User: A phenylalanine sits among glutamates on a helix of my target, bacterial shikimate kinase, and a 69-residue minibinder is designed to cover it.

The target sequence is MRNIILCGFMGCGKTTVGQHLARLTGLSYVDLDAEIEFEQGVPIPEIFAAQGEPYFRDLEHQAVKRLAGRSRCVVSTGGGALTFRRNIDALSREDLVVFLDAAFPICYQRIRWSDRPIVQSSTPEELYALFEARRTCYLEASSFTVDASQTVAQIAGEIAARYRCMDWEKA

The starting binder is SESAEARERRRRLKVIYRELYEKMLAYQRVSPEARASIRADLARIDAMDDGDLAALREEIKRRGARLAQ

Modelled complex:
């Protein structure tokens, strides 16, 4: 059974869309960053502070690799997860990878006061440069892109329709 | 007697573990039985000593490993 893997810049709506989509499809919702935090017993900012980013990226890679052995999940990935080729290559080709394409101002408005390390250490101009660089990665990682300026219901509805069409073709 | 640094570290750990458990309570994959246990720990977290907090972290990690299966 196929998973739905959501990617996109921080603040694009992955959690809200992912939870709604899981309800629509009857799939289990997975927050990949949250599962890393639970397994480590510390929040991601503490992992960065104590162990550094390369250490966190290895934990993230292991979490992504485990998705190939999971099924029937709607997975929200962290903003950096599908910007690394080793993670993209670790995904099952049966999974539907969806890019939630939100404009930078929408994302920025949602994240500007967050405690995310990259937001705390970056100017708006640096965040915009990151957004542009990562958008290319999300386009390359995904097989389906949704305009994330729509409502949560519209976005989730489009993804659910695409998923059911693929599932019907597989039957 | 206990140093100011030790008291501050313990206070930070209580904040961290409370936050993780509150995230777990919002996580749909957590069972009703696990939720009850989590809420019981949250209710007593302010009174936990260093040994209690070490055990709490290990419990958080065990729950996390199960959720990631």
């Amino acid at each position: 059974m196929r998973n739905i893997i959501l990617c996109g810049f921080m603040g694009c709506g992955k959690t809200t869309v992912g939870q709604h989509l899981a309800r629509l499809t009857g799939l289990s919702y997975v927050d990949l960053d949250a599962e890393i935090e639970f397994e480590q017993g510390v929040p991601i900012p503490e992992i960065f502070a104590a162990q550094g980013e390369p250490y966190f990226r290895d934990l993230e890679h292991q979490a992504v690799k485990r998705l190939a052995g999971r099924s029937r999940c709607v997975v929200s990935t962290g903003g950096g997860a599908l910007t690394f080729r080793r993670n993209i290559d670790a995904l099952s080709r049966e999974d539907l990878v969806v890019f939630l394409d939100a404009a930078f101002p929408i994302c920025y408005q949602r994240i500007r006061w967050s405690d995310r390390p990259i937001v705390q250490s970056s100017t708006p101009e640096e965040l915009y440069a990151l957004f542009e660089a990562r958008r290319t990665c999300y386009l390359e990682a995904s097989s389906f892109t949704v305009d994330a300026s729509q409502t949560v219901a519209q976005i989730a509805g489009e993804i659910a329709a695409r998923y059911r069409c693929m599932d019907w073709e597989k039957a | 007697s206990e140093s100011a640094e030790a008291r501050e570290r313990r206070r930070r750990l209580k904040v961290i573990y409370r936050e993780l458990y509150e995230k777990m309570l919002a996580y749909q994959r957590v069972s009703p039985e696990a939720r009850a246990s989590i809420r019981a720990d949250l209710a007593r977290i302010d009174a936990m000593d260093d040994g209690d907090l070490a055990a709490l972290r290990e419990e958080i990690k065990r729950r996390g490993a199960r959720l990631a299966q």

How do they meet?

Advisor: All structures and changes in binding here are computed, not measured. The binder's first and third helices lie across the target's Phe38, the nearby Glu35, Glu37, Glu39 and Glu46, and the loop from Gly41 to Pro43. Each step is compared with the working design, the best so far, which is initially your starting binder.

User: Assess whether Y17Q/L20Y damages binding. Binder Tyr17 grazes target Gly41, and binder Leu20 packs against Gly41 and Val42.

Advisor: It does; predicted binding suffers badly. No reliable pose emerges. Tyrosine may be too bulky against this loop, though the glutamine could share the blame.

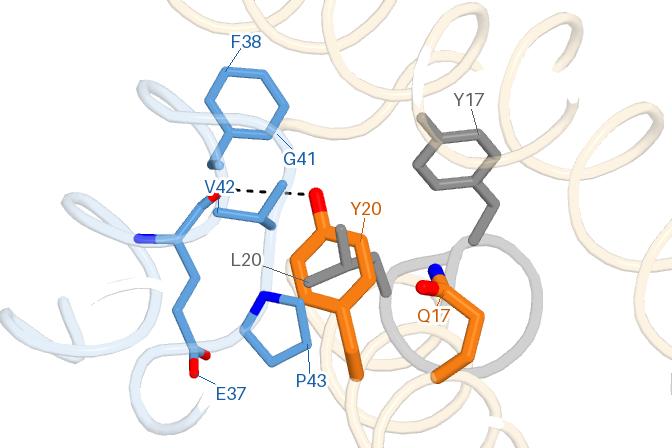
L20Y and Y17Q near target Glu37, Phe38 and Gly41 to Pro43, with old side chains gray, new ones orange and target residues blue. These views use one predicted model apiece and draw its polar contacts as dashes; the discussion ignores those that don't recur across predictions.

User: Is Y27H/R57M a gain or a loss? Binder Tyr27 packs on target Glu35 and Phe38 and hydrogen-bonds to Glu35 and the Asp31 backbone. Binder Arg57 hydrogen-bonds to the target's Gln40 backbone and rests on Gly41.

Advisor: Seemingly a heavy loss, with no dependable docking predicted. Histidine has less reach than tyrosine, and methionine lacks arginine's hydrogen-bond donors, so both attachments probably weaken.

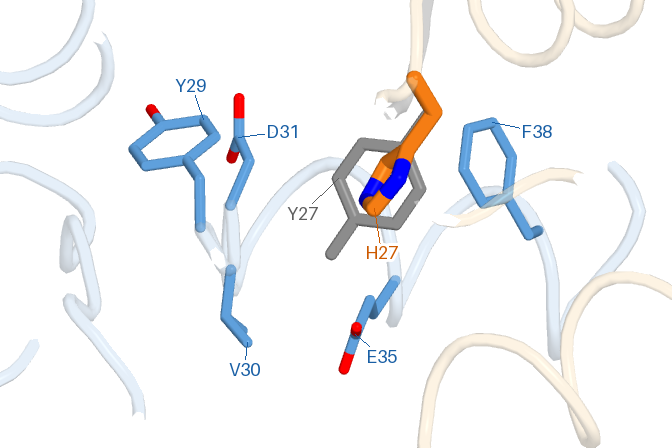
Y27H beside target Asp31, Glu35 and Phe38.

User: If the working design acquires K61N/A68K, which way does binding move? Binder Lys61 lies against target Glu39 and Gln40, and binder Ala68 against Glu39.

Advisor: Sharply downward, the prediction says, and the binder finds no clear placement. Adding lysine near a glutamate looks attractive, but it may not fit there, or may not compensate for removing Lys61.

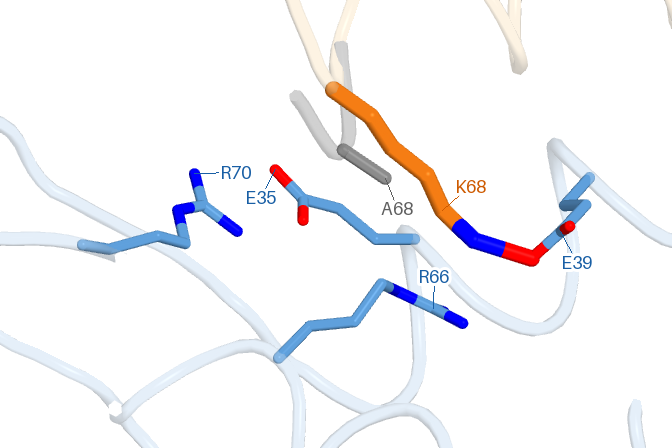
A68K near target Glu35, Glu39, Arg66 and Arg70.

User: Weaker or stronger with R12E/R29D? Binder Arg12 forms a salt bridge with target Glu46. Binder Arg29 forms one with Glu35, but sits near the target's like-charged Arg70.

Advisor: Neither, as modelled, so the working design stays. Binder Glu12 makes no lasting contact, and Asp29 only brushes target Ser28. Binder Arg9 takes over the bridge to Glu46, which may cushion the change, as may relief of the repulsion from Arg70.

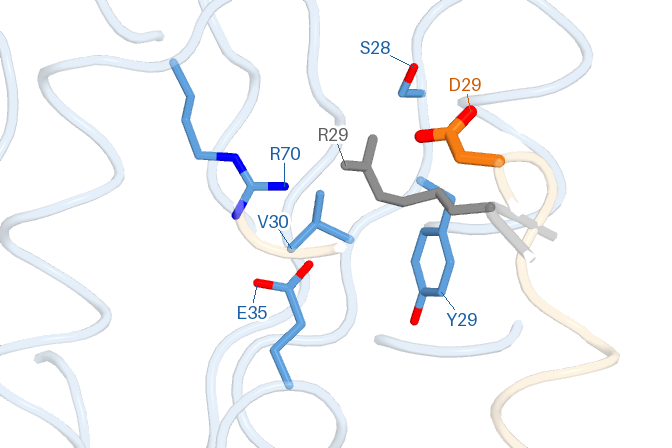
R29D near target Ser28, Glu35 and Arg70.

User: Does L20F/Y27D damage binding? Binder Leu20 covers target Gly41 and Val42, while binder Tyr27 holds Asp31, Glu35 and Phe38.

Advisor: It does, severely, in the prediction. The pose shifts, with binder Phe20 spreading over target Glu37 and Gly41 to Pro43, and binder Arg57 replacing Arg12 at Glu46. Binder Asp27 still meets Phe38, but loses tyrosine's hydrogen bonds and brings negative charge close to Glu35, a likely penalty.

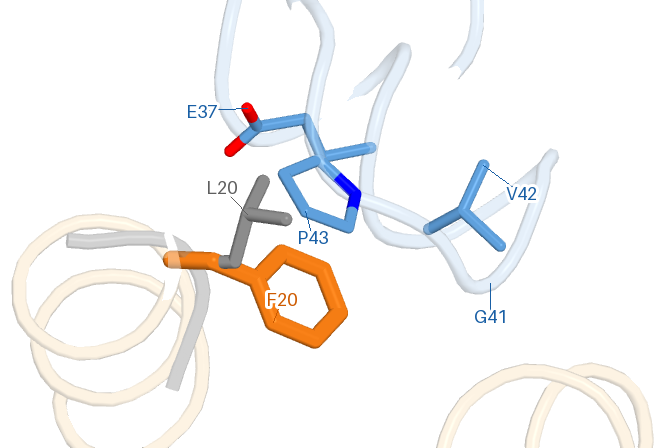
L20F against target Glu37, Gly41, Val42 and Pro43.

User: Gain or loss for K23A/G64M? Binder Lys23 pairs with target Glu37 and lies on Phe38. Binder Gly64 skims Phe38 and Glu39.

Advisor: A large predicted loss, without a credible pose. Alanine can supply neither lysine's charge nor its long packing surface, and methionine may crowd the space glycine leaves open.

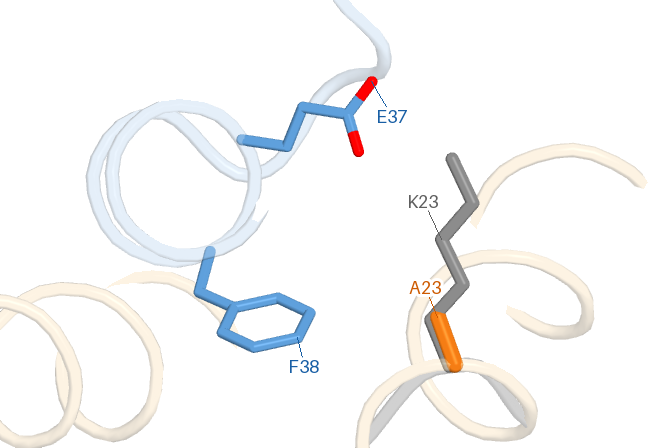
K23A beside target Glu37 and Phe38.

User: Where would L20K/Y27R send binding? These replace the binder's leucine on target Gly41 and Val42 and its tyrosine by Asp31, Glu35 and Phe38.

Advisor: Far downward, most likely; the model settles on no arrangement. Positive charge might seem to suit this acidic site, but it probably cannot substitute for the fit of leucine and an aromatic ring.

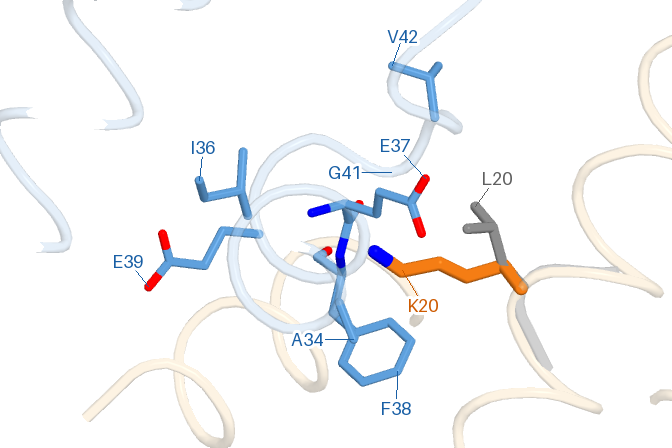
L20K near target Glu37, Phe38, Gly41 and Val42.

User: Weaker or stronger with I16L/G64A? Binder Ile16 packs against target Pro43 and Glu46, and binder Gly64 lightly touches Phe38 and Glu39.

Advisor: Much weaker, by prediction, with no trustworthy pose. Both edits are conservative, and the contacts don't explain so large a drop. Possibly even a methyl group crowds binder position 64, or Pro43 suits isoleucine's shape.

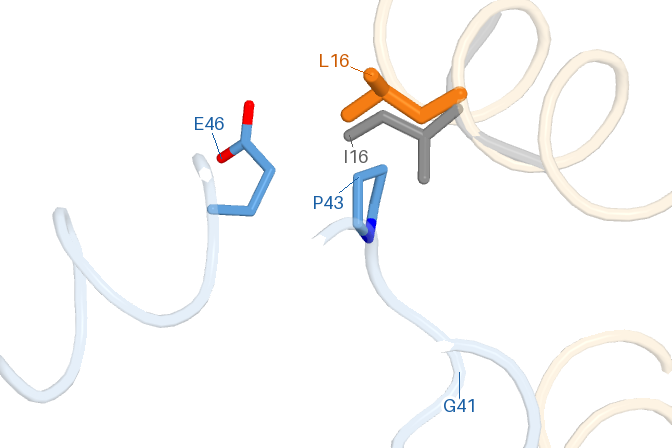
I16L near target Gly41, Pro43 and Glu46.

User: Assess whether L20K/M24I harms binding. Binder Leu20 sits on target Gly41 and Val42, and binder Met24 on Phe38.

Advisor: It does; computed binding falls steeply and the docking becomes uncertain. Lysine again puts charge on a largely nonpolar patch, while isoleucine may not reach Phe38 as methionine does.

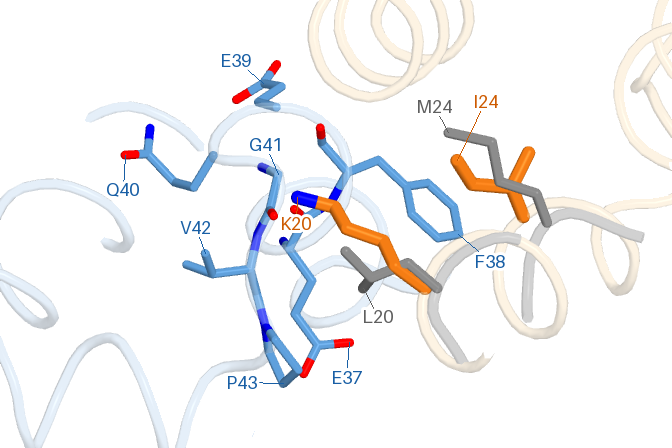
L20K and M24I facing the target stretch from Glu37 to Pro43.

User: Is R12M/M24V a gain or a loss? Binder Arg12 bridges to target Glu46, and binder Met24 contacts Phe38.

Advisor: Seemingly a major loss, with no convincing complex predicted. An earlier variant tolerates losing Arg12, so suspicion leans toward valine, which is short and, like isoleucine, branches close to the backbone.

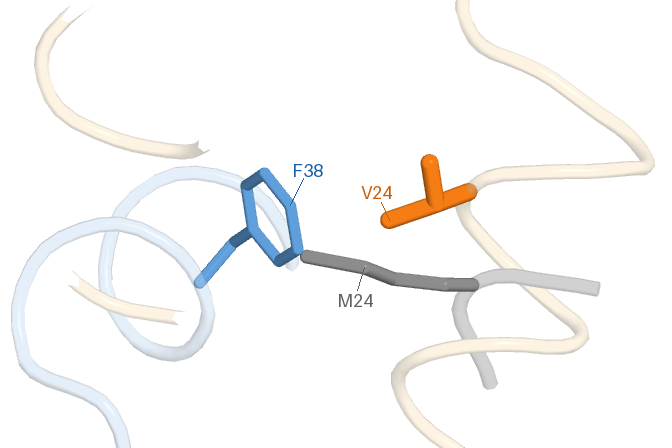
M24V beside target Phe38.

User: Suppose the working design takes Y27F/R29S. Binder Tyr27 hydrogen-bonds to target Asp31 and Glu35, and binder Arg29 also pairs with Glu35. Which way does binding go?

Advisor: Well downward, in the model. Binder Phe27 packs on target Asp31, Ala34, Glu35 and Phe38 without the hydrogen bonds, and binder Ser29 holds nothing steadily. The binder's Arg12 bridge and Lys61 packing also disappear. Since replacing Arg29 is tolerated earlier, the missing hydroxyl is the likelier cause, though it is not isolated.

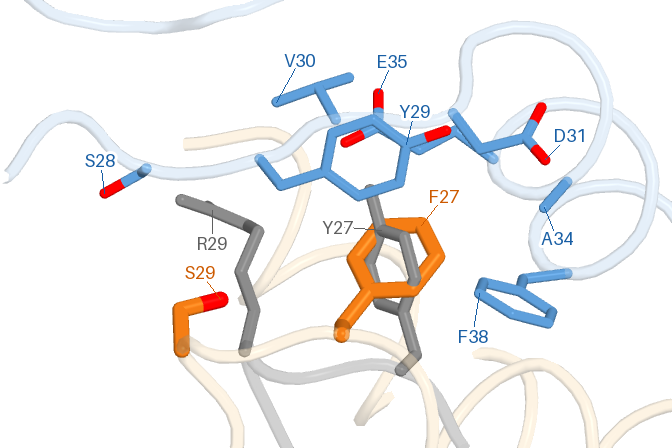
Y27F and R29S near target Ser28, Asp31, Ala34, Glu35 and Phe38.

User: Weaker or stronger with L20I/I60T? Binder Leu20 rests on target Gly41 and Val42, and binder Ile60 just reaches Phe38 and Gly41.

Advisor: Weaker, as predicted. Binder Ile20 adds target Glu37 and Pro43 to its contacts, and binder Thr60 stays marginal. But binder Arg57 loses its hydrogen bond to Gln40, Lys61 leaves Glu39, and Ile16 slides from Pro43 to Val42. Extra packing in one place apparently comes with a poorer fit elsewhere.

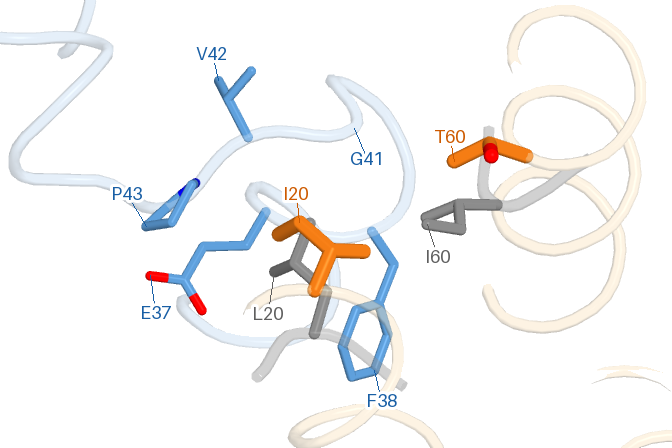
L20I and I60T near target Glu37, Phe38 and Gly41 to Pro43.

User: Does I60V/A68E hurt binding? Binder Ile60 grazes target Phe38 and Gly41, and binder Ala68 packs on Glu39.

Advisor: It does; predicted binding drops greatly, leaving no well-defined pose. Glutamate could be repelled by Glu39, although lysine also appears here in a losing variant, so size may matter too. Valine may also loosen the packing between the binder's helices.

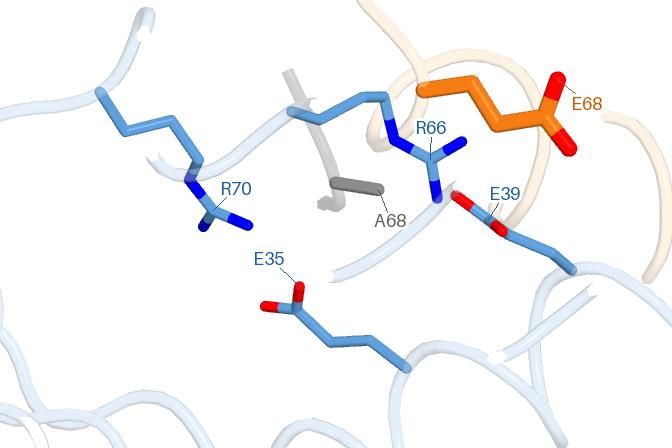
A68E near target Glu35, Glu39, Arg66 and Arg70.

User: Gain or loss with R12N/I60Q? The binder's Arg12 pairs with target Glu46, and its Ile60 sits at the edge of Phe38 and Gly41.

Advisor: A steep computed loss, with the placement unresolved. Threonine, valine and glutamine at binder position 60 all accompany losses, hinting that isoleucine supports the interface more than its light contact suggests.

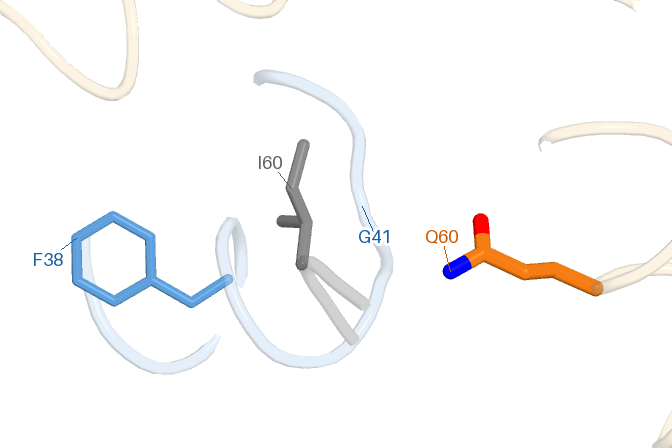
I60Q near target Phe38 and Gly41.

User: Which direction would L20M/K23R move binding? Binder Leu20 lies on target Gly41 and Val42, and binder Lys23 engages Glu37 and Phe38.

Advisor: Far downward, the model suggests. Binder Met20 touches target Glu37, Val42 and Pro43 but leaves Gly41. Binder Arg23 keeps the Glu37 bridge but packs on Asp31 instead of Phe38. Reduced cover of Gly41 and Phe38 may be the cost.

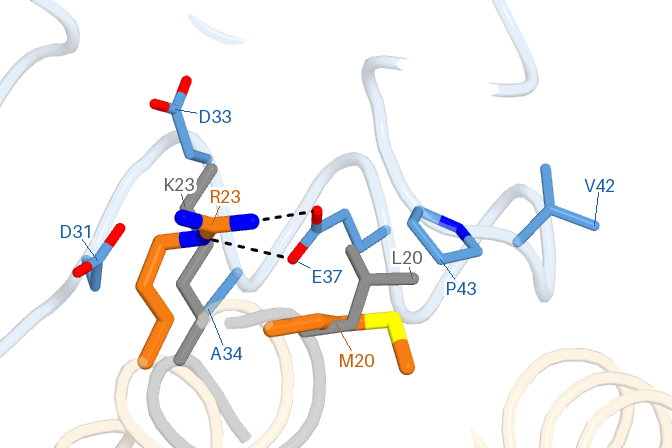
L20M and K23R near target Asp31, Glu37, Val42 and Pro43.

User: Weaker or stronger with E8R/M24Y? Binder Glu8 has no stable target contact, and binder Met24 packs against Phe38.

Advisor: Stronger, by prediction, so this becomes the working design. Binder Tyr24 packs on target Phe38, while Arg8 stays out of contact. Binder Leu20 now reaches Phe38, Arg57 reaches Val42 and Ile60 packs on Gly41, and binder Arg29 is no longer near target Arg70. Aromatic packing plausibly seats the binder better, though Arg8 could help by attracting the acidic surface from a distance.

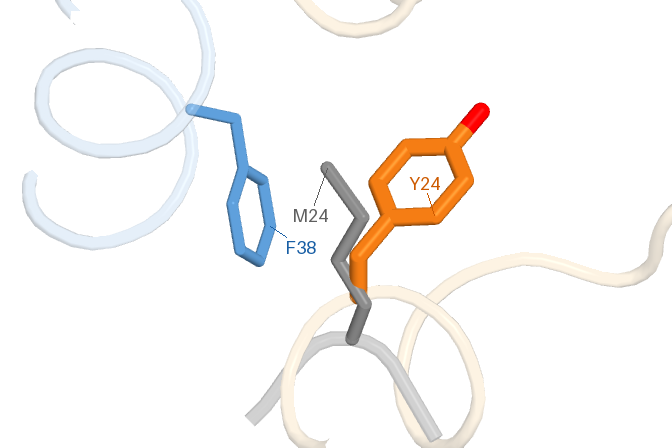
M24Y against target Phe38.

User: Assess whether K23M/R57L damages that design's binding. Binder Lys23 meets target Glu37 and Phe38. Binder Arg57 hydrogen-bonds to the Gln40 backbone and covers Gly41 and Val42.

Advisor: It does; modelled binding suffers heavily and no secure pose remains. Both replacements offer nonpolar surface, but neither can form the salt bridge or hydrogen bond that probably helps position the helices.

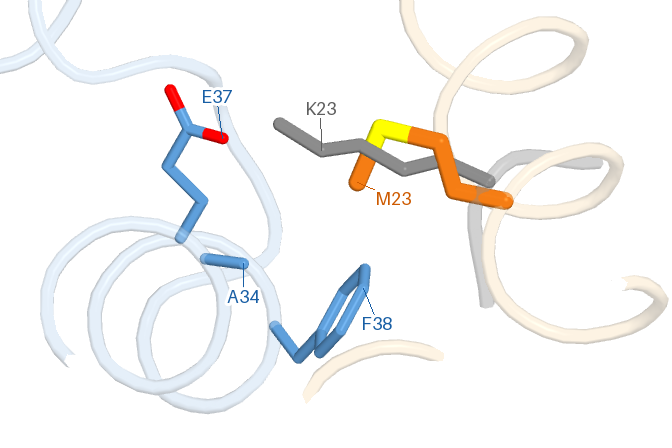
K23M near target Ala34, Glu37 and Phe38.

User: Is K23R/A65R a gain or a loss? Binder Lys23 bridges to target Glu37 and packs on Phe38, and binder Ala65 brushes Glu39.

Advisor: Seemingly a gain in predicted binding, and both edits join the working design. Binder Arg23 keeps both of lysine's interactions, Arg65 only skims Glu39, and binder Ile60 no longer packs on Gly41. The contacts don't explain the gain, though added positive charge may help. Arg23's different showing in the L20M variant suggests that its fit depends on its neighbours.

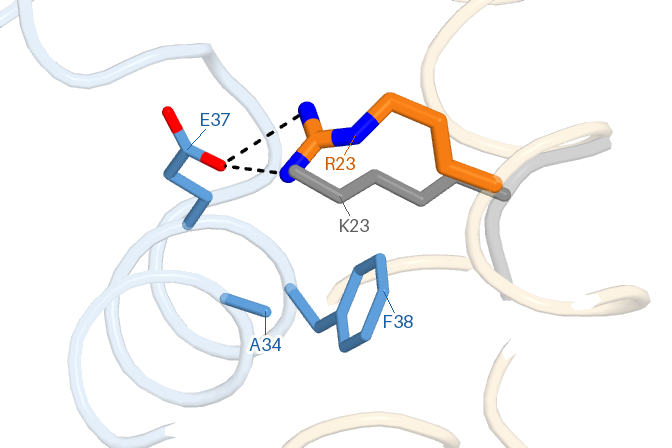
K23R beside target Ala34, Glu37 and Phe38.

User: Which design is best overall?

Advisor: The one carrying E8R/K23R/M24Y/A65R, which has a confidently modelled interface and is predicted to bind far better than the start.

Its sequence is SESAEARRRRRRLKVIYRELYERYLAYQRVSPEARASIRADLARIDAMDDGDLAALREEIKRRGRRLAQ

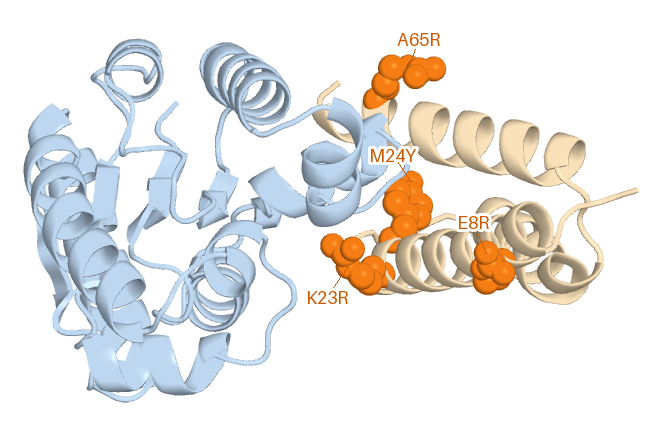
The whole final complex, with the target pale blue, the binder pale orange and side chains that differ from the start as orange spheres.

User: What does this target want from a binder?

Advisor: The predictions favor surrounding target Phe38 with the binder's Leu20, Arg23, Tyr24, Tyr27 and Leu67. Binder position 20 does best as leucine, which also covers target Gly41 and Val42, and position 24 as an aromatic residue. Position 27 seems to need tyrosine's ring for packing and its hydroxyl for hydrogen bonding around target Asp31 and Glu35.

Around that centre, they favor long, positive binder side chains: arginine or lysine at 23 for target Glu37, Arg57 for the Gln40 backbone, and Lys61 along Glu39 and Gln40. Binder Ile16 covers target Pro43, while the bridge from binder Arg12 to Glu46 appears replaceable.

They disfavor acidic residues facing target Glu35 or Glu39, short branched residues at binder position 24, uncharged ones at 23 or 57, and replacing binder Leu20, Ile60, Gly64 or Ala68. Because the edits come in pairs, each single-position preference remains an inference.